The target is 5-hydroxyisourate hydrolase from Hanseniaspora.

Target sequence: MTDYTVSCHILNSNKGLPLSDISCELYLITDKNNIKIAQQKTNKDGRVPKESWEFVEDHKITHTNTYMIRFQIKSSYYDLINEDTLYPYIDIPFIIKNSTVHHYHIPLLLNNFGYTTYRGS

Starting minibinder sequence: SNFPLEAVRTPRELFDGLERAVVEASDLGMLDLGREVGRYIRALAHGRASFDEIFAALRRVFERLEAKRRQ

Folding the sequences together gives this model.
């Protein structure tokens, strides 16, 4: 049994704060549509740990697929603090290959003019 | 902090350390330090500071976090 896992982290780099209670949605990207397979809110540290995802039905994360995290940063954060944002949400697609890499950490580092993401550890 | 700073070799690992430092500063109520670490994050991401400059800054940040924990 090959288990693949995903985690994410959100912080505001201008304020220097992790962002809690941000709604995050995990999707499987197919040729036809995007299928929501899990959801969760960030914890006090601004993280969705790999074991915390609430999976829909029997979905699981497998190799040779493209996934996407949708970060609902407008409704979960900017609207609540009365700040403008260009982004209604931020979508970060990523590929999980059949490889020895079984965990994928996706950070979202927000700033006033954009964001940075990378494959973290 | 248990972050293995002295083992960091890549920009990816350095970003991981900066992320950790933001969380630790927030946990300790050190809001000015959190903003300072955020500046390091942006400087590294935008190519405005070198790996070595940010590494040295992060070492000093972790020293300040440790000192706060001992109070």
């Amino acid at each position: 049994m090959t288990d693949y896992t995903v985690s994410c982290h959100i912080l505001n780099s201008n304020k220097g704060l992790p962002l809690s209670d941000i709604s995050c949605e995990l999707y499987l990207i197919t040729d036809k549509n995007n299928i929501k397979i899990a959801q969760q809110k960030t914890n006090k540290d601004g993280r969705v740990p790999k074991e915390s995802w609430e999976f829909v039905e029997d979905h699981k994360i497998t190799h040779t697929n493209t996934y996407m995290i949708r970060f609902q940063i407008k409704s979960s954060y900017y609207d609540l603090i009365n700040e403008d944002t260009l982004y209604p949400y931020i979508d970060i697609p990523f590929i999980i290959k059949n490889s020895t890499v079984h965990h994928y950490h996706i950070p979202l580092l927000l700033n006033n003019f954009g964001y940075t993401t990378y494959r973290g550890s | 902090s248990n972050f293995p700073l002295e083992a960091v070799r890549t920009p990816r690992e350095l970003f991981d350390g900066l992320e950790r430092a933001v969380v630790e500063a927030s946990d300790l109520g050190m809001l000015d330090l959190g903003r300072e670490v955020g500046r390091y994050i942006r400087a590294l991401a935008h190519g405005r500071a070198s790996f070595d400059e940010i590494f040295a800054a992060l070492r000093r940040v972790f020293e300040r976090l440790e000192a706060k924990r001992r109070q």

All structures and binding effects described here are predictions rather than measurements, and they may be mistaken.

## Design 1: E19Q + L31I

Binder E19, on helix 1, hydrogen bonds to target H9 and Y118 and rests against H9, L11, P107 and L109. Binder L31, on helix 2, grazes target L17. With both replaced, predicted affinity falls sharply, and the starting design remains the incumbent. Q19 keeps the hydrogen bonds but leaves target P107, I31 makes no stable contact, and binder I41 loses target L11. The missing negative charge may be responsible, although the paired substitutions cannot be separated.

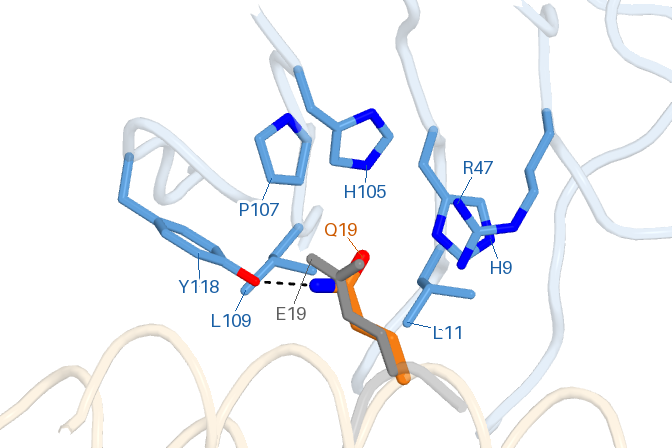
E19Q is shown near target H9, R47 and Y118, with the old side chain gray, the new one orange and target residues blue. Throughout, dashed lines are the polar contacts of just the one model drawn; a bond that most other predictions lack is treated as absent in the text.

## Design 2: F15N

The ring of binder F15, on helix 1, lies against target L109 and Y118. On its replacement by asparagine, the modelled interface deteriorates greatly. No reliable binding pose emerges, probably because a small polar amide is a poor partner for leucine and tyrosine side chains.

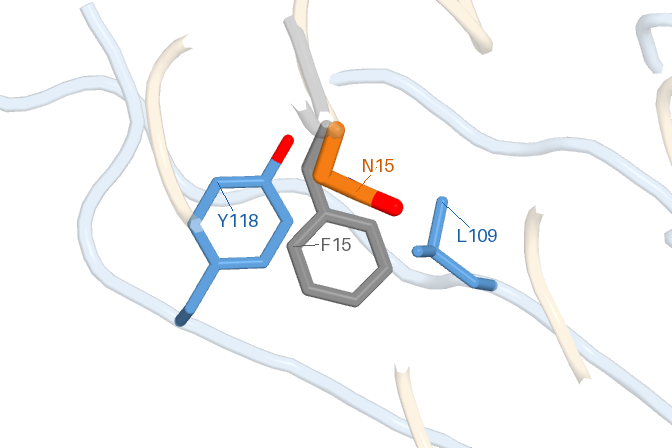
F15N is overlaid on the incumbent's pose beside target L109 and Y118.

## Design 3: R35I

Binder R35, on helix 2, lies against target K15. Isoleucine raises predicted affinity, and this design becomes the incumbent. I35 touches target N14 as well as K15. Elsewhere, binder E19 gains a salt bridge to target R47 and trades packing against L11 and L109 for Y118. Binder S26 reaches target L17, while binder R12 leaves target Y118. These distant changes suggest that the benefit comes partly from a reseating of the binder.

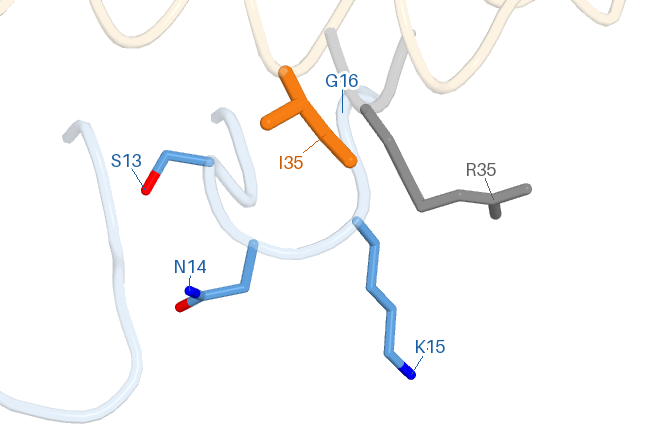
R35I is shown beside target S13, N14, K15 and G16.

## Design 4: F15L

In the incumbent, binder F15 leans on target Y118. Leucine keeps the position hydrophobic but removes the ring. Predicted affinity falls steeply. L15 still touches Y118, so the loss may reflect the quality of the contact: leucine lacks the broad, flat surface that phenylalanine offers a tyrosine.

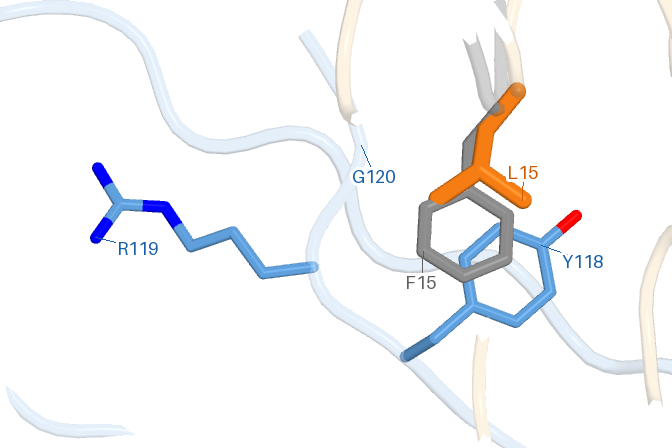
F15L appears with target Y118, R119 and G120.

## Design 5: I35S

Serine replaces binder I35, which contacts target N14 and K15. Predicted affinity is essentially unchanged, and the incumbent keeps isoleucine. S35 gives up the packing and hydrogen bonds to the backbone of target S13. Loops often expose backbone polar groups, and this bond plausibly compensates for the lost surface.

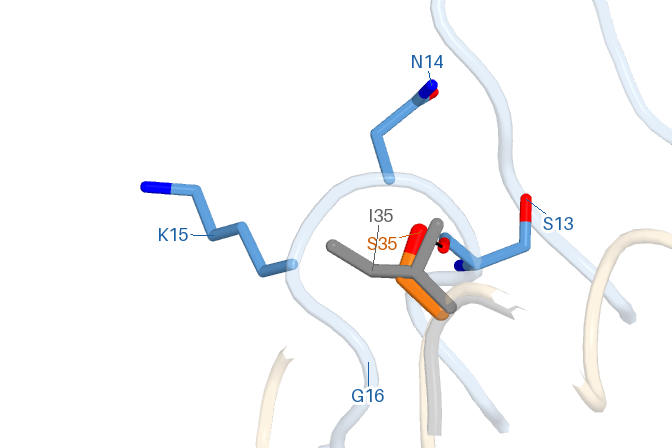
I35S is shown along the target segment from S13 to G16.

## Design 6: R12M + I41R

Binder R12, on helix 1, touches target G120 and the similarly charged R119. Binder I41, on helix 2, sits against target L109 and Y118. The double substitution makes the modelled interface deteriorate severely, leaving no dependable pose. Forcing a charged arginine into a hydrophobic contact is a likely cause, though R12M may contribute.

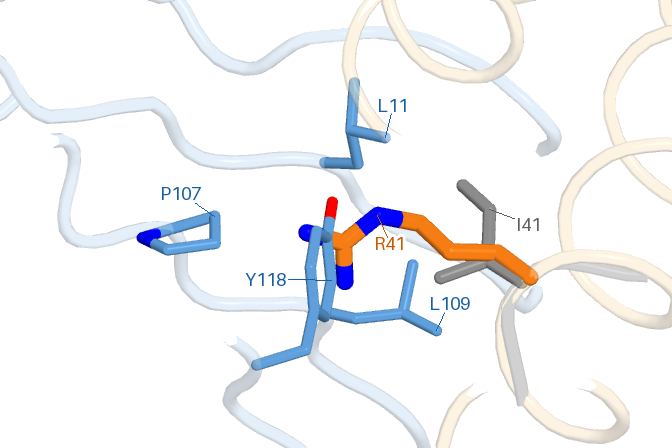
I41R is superimposed on the incumbent's pose near target L11, P107, L109 and Y118.

## Design 7: E19Q + G34D

Binder E19 now hydrogen bonds to target H9, H105 and Y118 and forms a salt bridge with R47. Binder G34, on helix 2, only brushes target G16. A large fall in predicted affinity follows their replacement, and the binder's placement becomes uncertain. Glutamine cannot form the salt bridge, and aspartate adds bulk and charge where there was no side chain. Either could be costly.

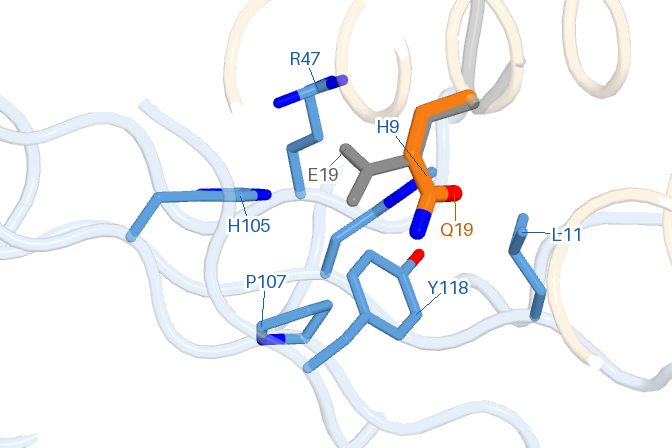
E19Q is overlaid on the incumbent's pose among target H9, R47, H105 and Y118.

## Design 8: E19N + H46Q

Asparagine replaces binder E19, the partner of target H9, R47, H105 and Y118. Glutamine replaces binder H46, which hydrogen bonds from helix 2 to target T116. The modelled interface deteriorates markedly, and no trustworthy contacts can be assigned. Being shorter and neutral, asparagine probably cannot sustain the glutamate's network, but the share due to H46Q is unknown.

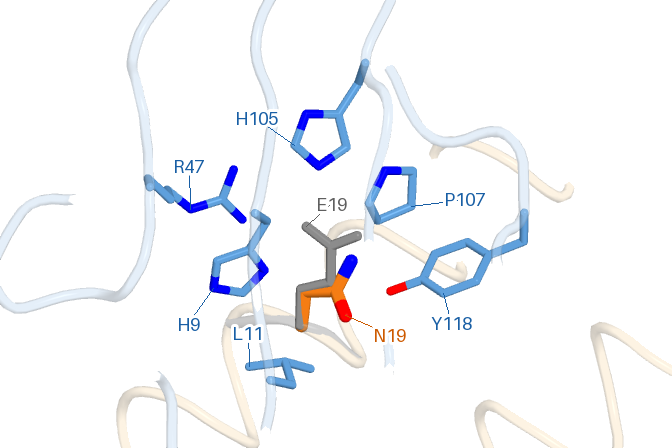
E19N is placed on the incumbent's pose beside target H9, R47, H105 and Y118.

## Design 9: E19S

Here binder E19 changes alone, with serine facing its partners, target H9, R47, H105 and Y118. Predicted affinity falls far below the incumbent's, and the complex has no well-defined pose. This isolates position 19 as important. A short hydroxyl side chain can hydrogen bond, but presumably lacks the reach and charge that this site requires.

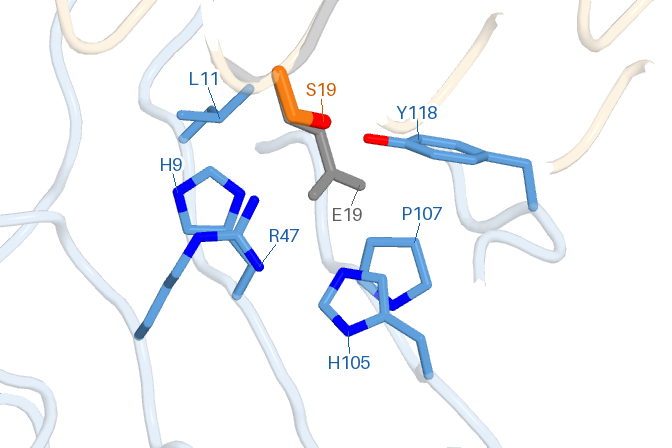
E19S is overlaid on the incumbent's pose near target H9, R47, H105 and Y118.

## Design 10: E19H

Histidine offers a larger polar group where binder E19 meets target H9, R47, H105 and Y118. The result is a severe deterioration of the modelled interface, without a reliable pose. Size and polarity appear insufficient, since a mostly neutral ring reproduces neither the shape of a carboxylate nor its attraction to arginine.

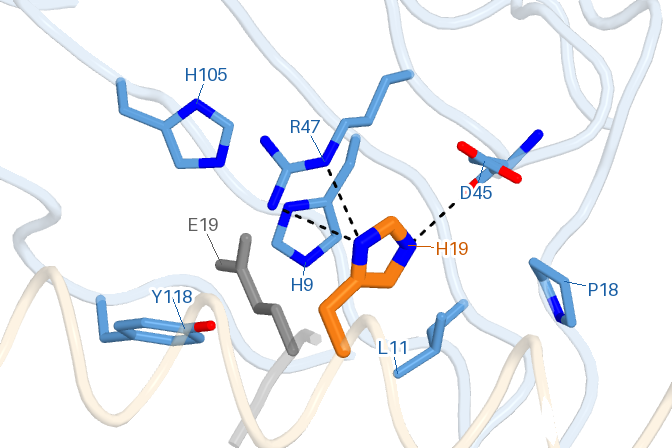
E19H is shown with target H9, D45, R47, H105 and Y118.

## Design 11: R12E

Binder R12 lies against target R119 and G120, holding positive charges close together. When glutamate takes its place, predicted affinity rises, and R12E joins R35I in the incumbent. E12 touches the same residues, while binder R42 loses its hydrogen bond to target S13. No salt bridge with R119 is seen, so relief of charge repulsion is the likeliest explanation.

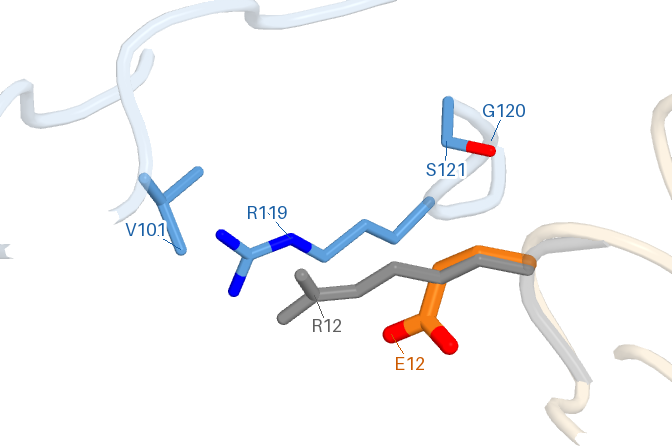
R12E appears beside target R119, G120 and S121.

## Design 12: D16S

Binder D16, on helix 1, rests against the target's terminal S121 and hydrogen bonds to its side chain and backbone. Serine leaves predicted affinity about level, so D16 stays. S16 retains hydrogen bonding to S121 but loses the backbone bond and the packing. New hydrogen bonds from binder E12 and R42 to target S121 and S13, respectively, may offset this, as may a contact between binder A45 and target Y118.

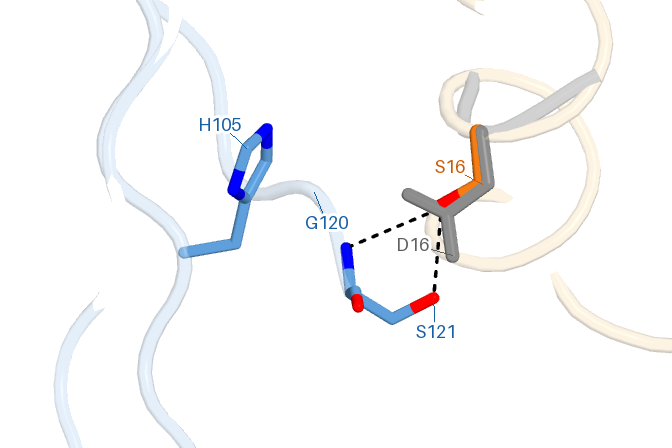
D16S is shown with target H105, G120 and S121.

## Design 13: E19K

Lysine reverses the charge of binder E19, which pairs with target R47 and hydrogen bonds to H9, H105 and Y118. Predicted affinity falls heavily, and the binder finds no settled position. Repulsion from R47 is plausible, but neutral replacements also fare badly, so loss of the carboxylate is the simpler common explanation.

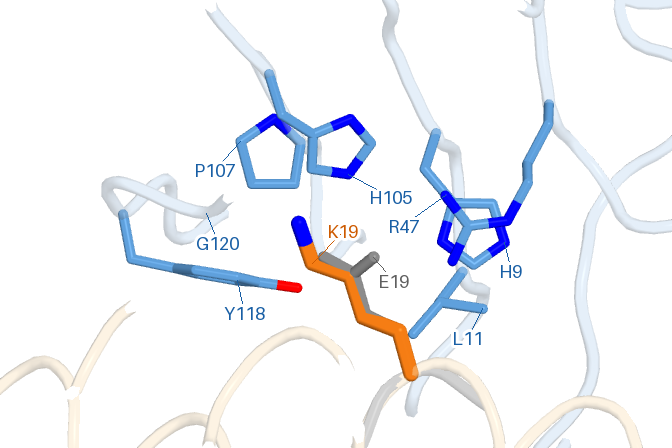
K19, from E19K, is overlaid on the incumbent's pose near target H9, R47, H105 and Y118.

## Design 14: R42F + H46E

On helix 2, binder R42 touches target L109, and binder H46 both rests against and hydrogen bonds to target T116. With phenylalanine and glutamate in their places, the modelled interface deteriorates greatly. F42 spreads over target L109, N111 and T116, whereas E46 makes no lasting contact. Losing the histidine may outweigh the added packing, or the ring itself may fit poorly.

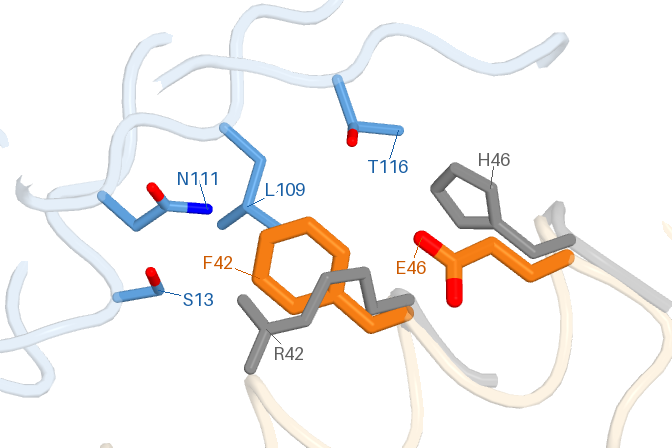
R42F + H46E is shown against target S13, L109, N111 and T116.

## Design 15: V22I + L31E

Binder V22, on helix 1, sits against target L11 and L17, and binder L31 also meets L17. The pair of substitutions makes little difference to predicted affinity and is not retained. I22 keeps valine's partners, E31 only skims target K15, and binder A45 gains target Y118. Both substitutions may be harmless, or their effects may cancel.

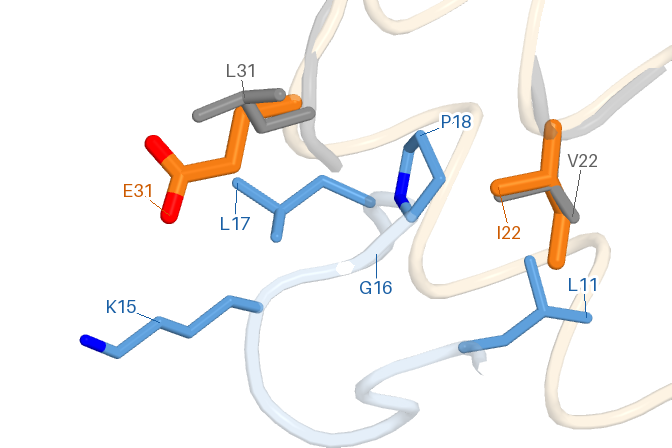
V22I + L31E appears with target L11, K15 and L17.

## Design 16: I35L

Binder I35, now in contact with target N14, K15 and G16, is exchanged for its isomer leucine. Predicted affinity falls sharply. L35 touches the same residues, while binder S26 loses target L17 and binder A45 gains target Y118. These contacts do not explain so large a loss. Because serine is tolerated, leucine's different branching may simply fit awkwardly here.

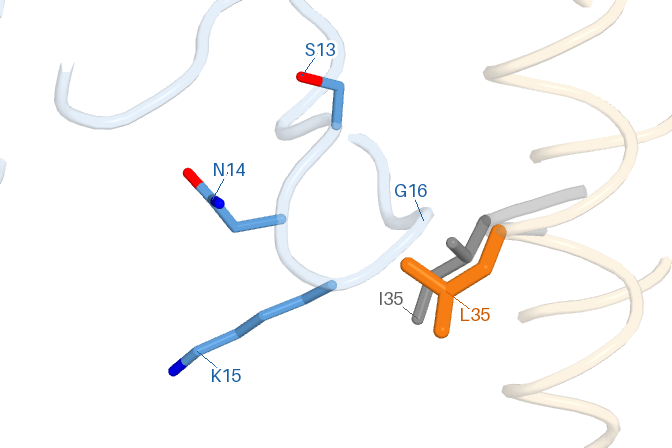
I35L is shown beside target N14, K15 and G16.

## Design 17: R42S

Serine shortens binder R42, whose long side chain reaches target L109. The modelled interface holds about steady, and the incumbent stands. S42 makes only glancing contact with target L109 and T116, so arginine seems dispensable. By inference, the loss in design 14 stems from the added ring, from H46E or from both.

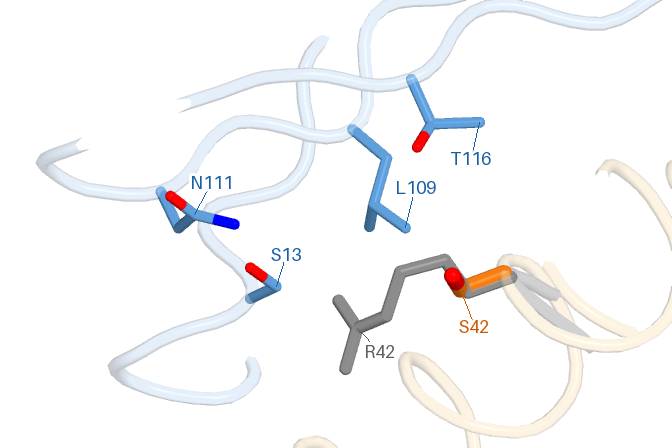
R42S appears with target S13, L109, N111 and T116.

## Design 18: F15V

Valine puts a small branched side chain where binder F15 meets target Y118. Predicted affinity falls, though less than in the leucine and asparagine designs. V15 still touches Y118, and binder R42 regains its hydrogen bond to target S13. Together, the variants suggest a preference for the aromatic ring, although size alone does not explain their order.

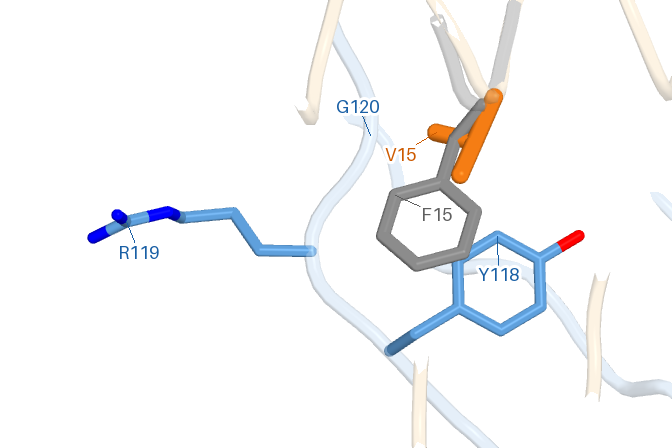
F15V is shown near target Y118, R119 and G120.

## Design 19: V22F + I35R

Phenylalanine replaces binder V22 against target L11 and L17, while binder I35, beside target N14, K15 and G16, reverts to arginine. The modelled interface improves, making this design the incumbent. F22 keeps both leucines and extends to target S13, G16 and P18. R35 touches target N14 and hydrogen bonds to the backbone of K15. Binder S26 shifts from target L17 to P18, binder R42 bonds to target S13, and binder A45 meets target Y118. The ring's wider coverage may help, as may the new backbone bond, but the gain can be assigned only to the pair.

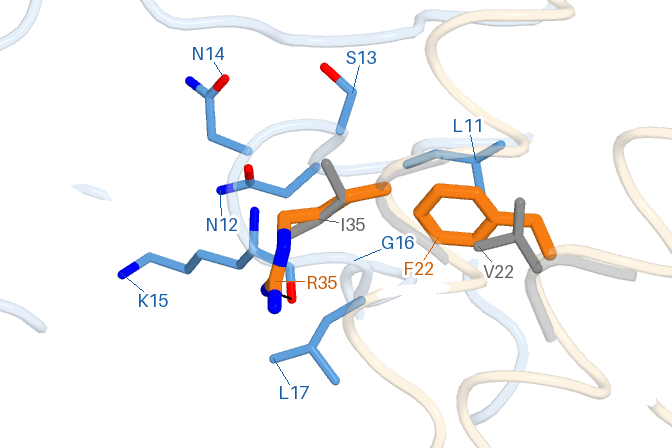
V22F + I35R is shown along the target segment from L11 to L17.

## The resulting binder

Design 19 is the best overall, with a confidently modelled interface and predicted affinity far above that of the starting design. Because position 35 has returned to arginine, its net substitutions are R12E + V22F.

Final sequence: SNFPLEAVRTPEELFDGLERAFVEASDLGMLDLGREVGRYIRALAHGRASFDEIFAALRRVFERLEAKRRQ

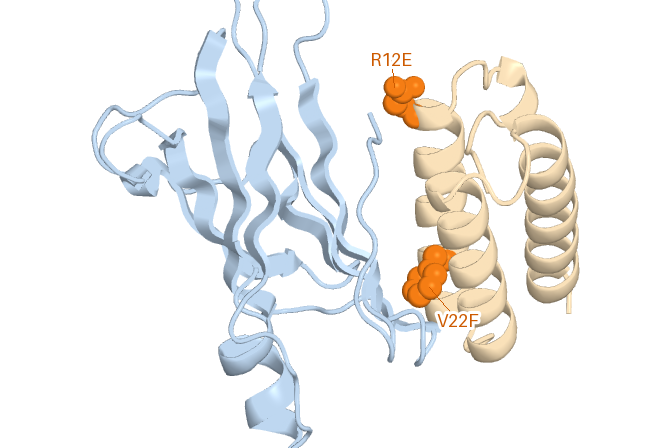
The whole complex shows the target in pale blue and the binder in pale orange, with the side chains from R12E + V22F as orange spheres.

## What the target asks of a binder

The predictions favor a helix 1 anchored by glutamate at position 19 and phenylalanine at 15. The glutamate engages target H9, R47, H105 and Y118, while the ring lies against Y118, and every design that replaces either loses predicted affinity. They also favor glutamate over arginine at binder position 12, next to target R119. Position 22 suits a hydrophobic side chain over target L11 and L17, with phenylalanine, accompanied by binder R35, giving the best modelled result.

On helix 2, the predictions support keeping hydrophobic I41 against target L109 and Y118, and hydrogen-bonding H46 at target T116, although this evidence comes only from paired substitutions. Binder position 35 accepts isoleucine, serine or, alongside F22, arginine. Binder positions 16 and 42 each tolerate serine. The changes the predictions disfavor are removing the carboxylate at 19, removing the ring at 15, placing a positive charge at 12 and putting leucine at 35.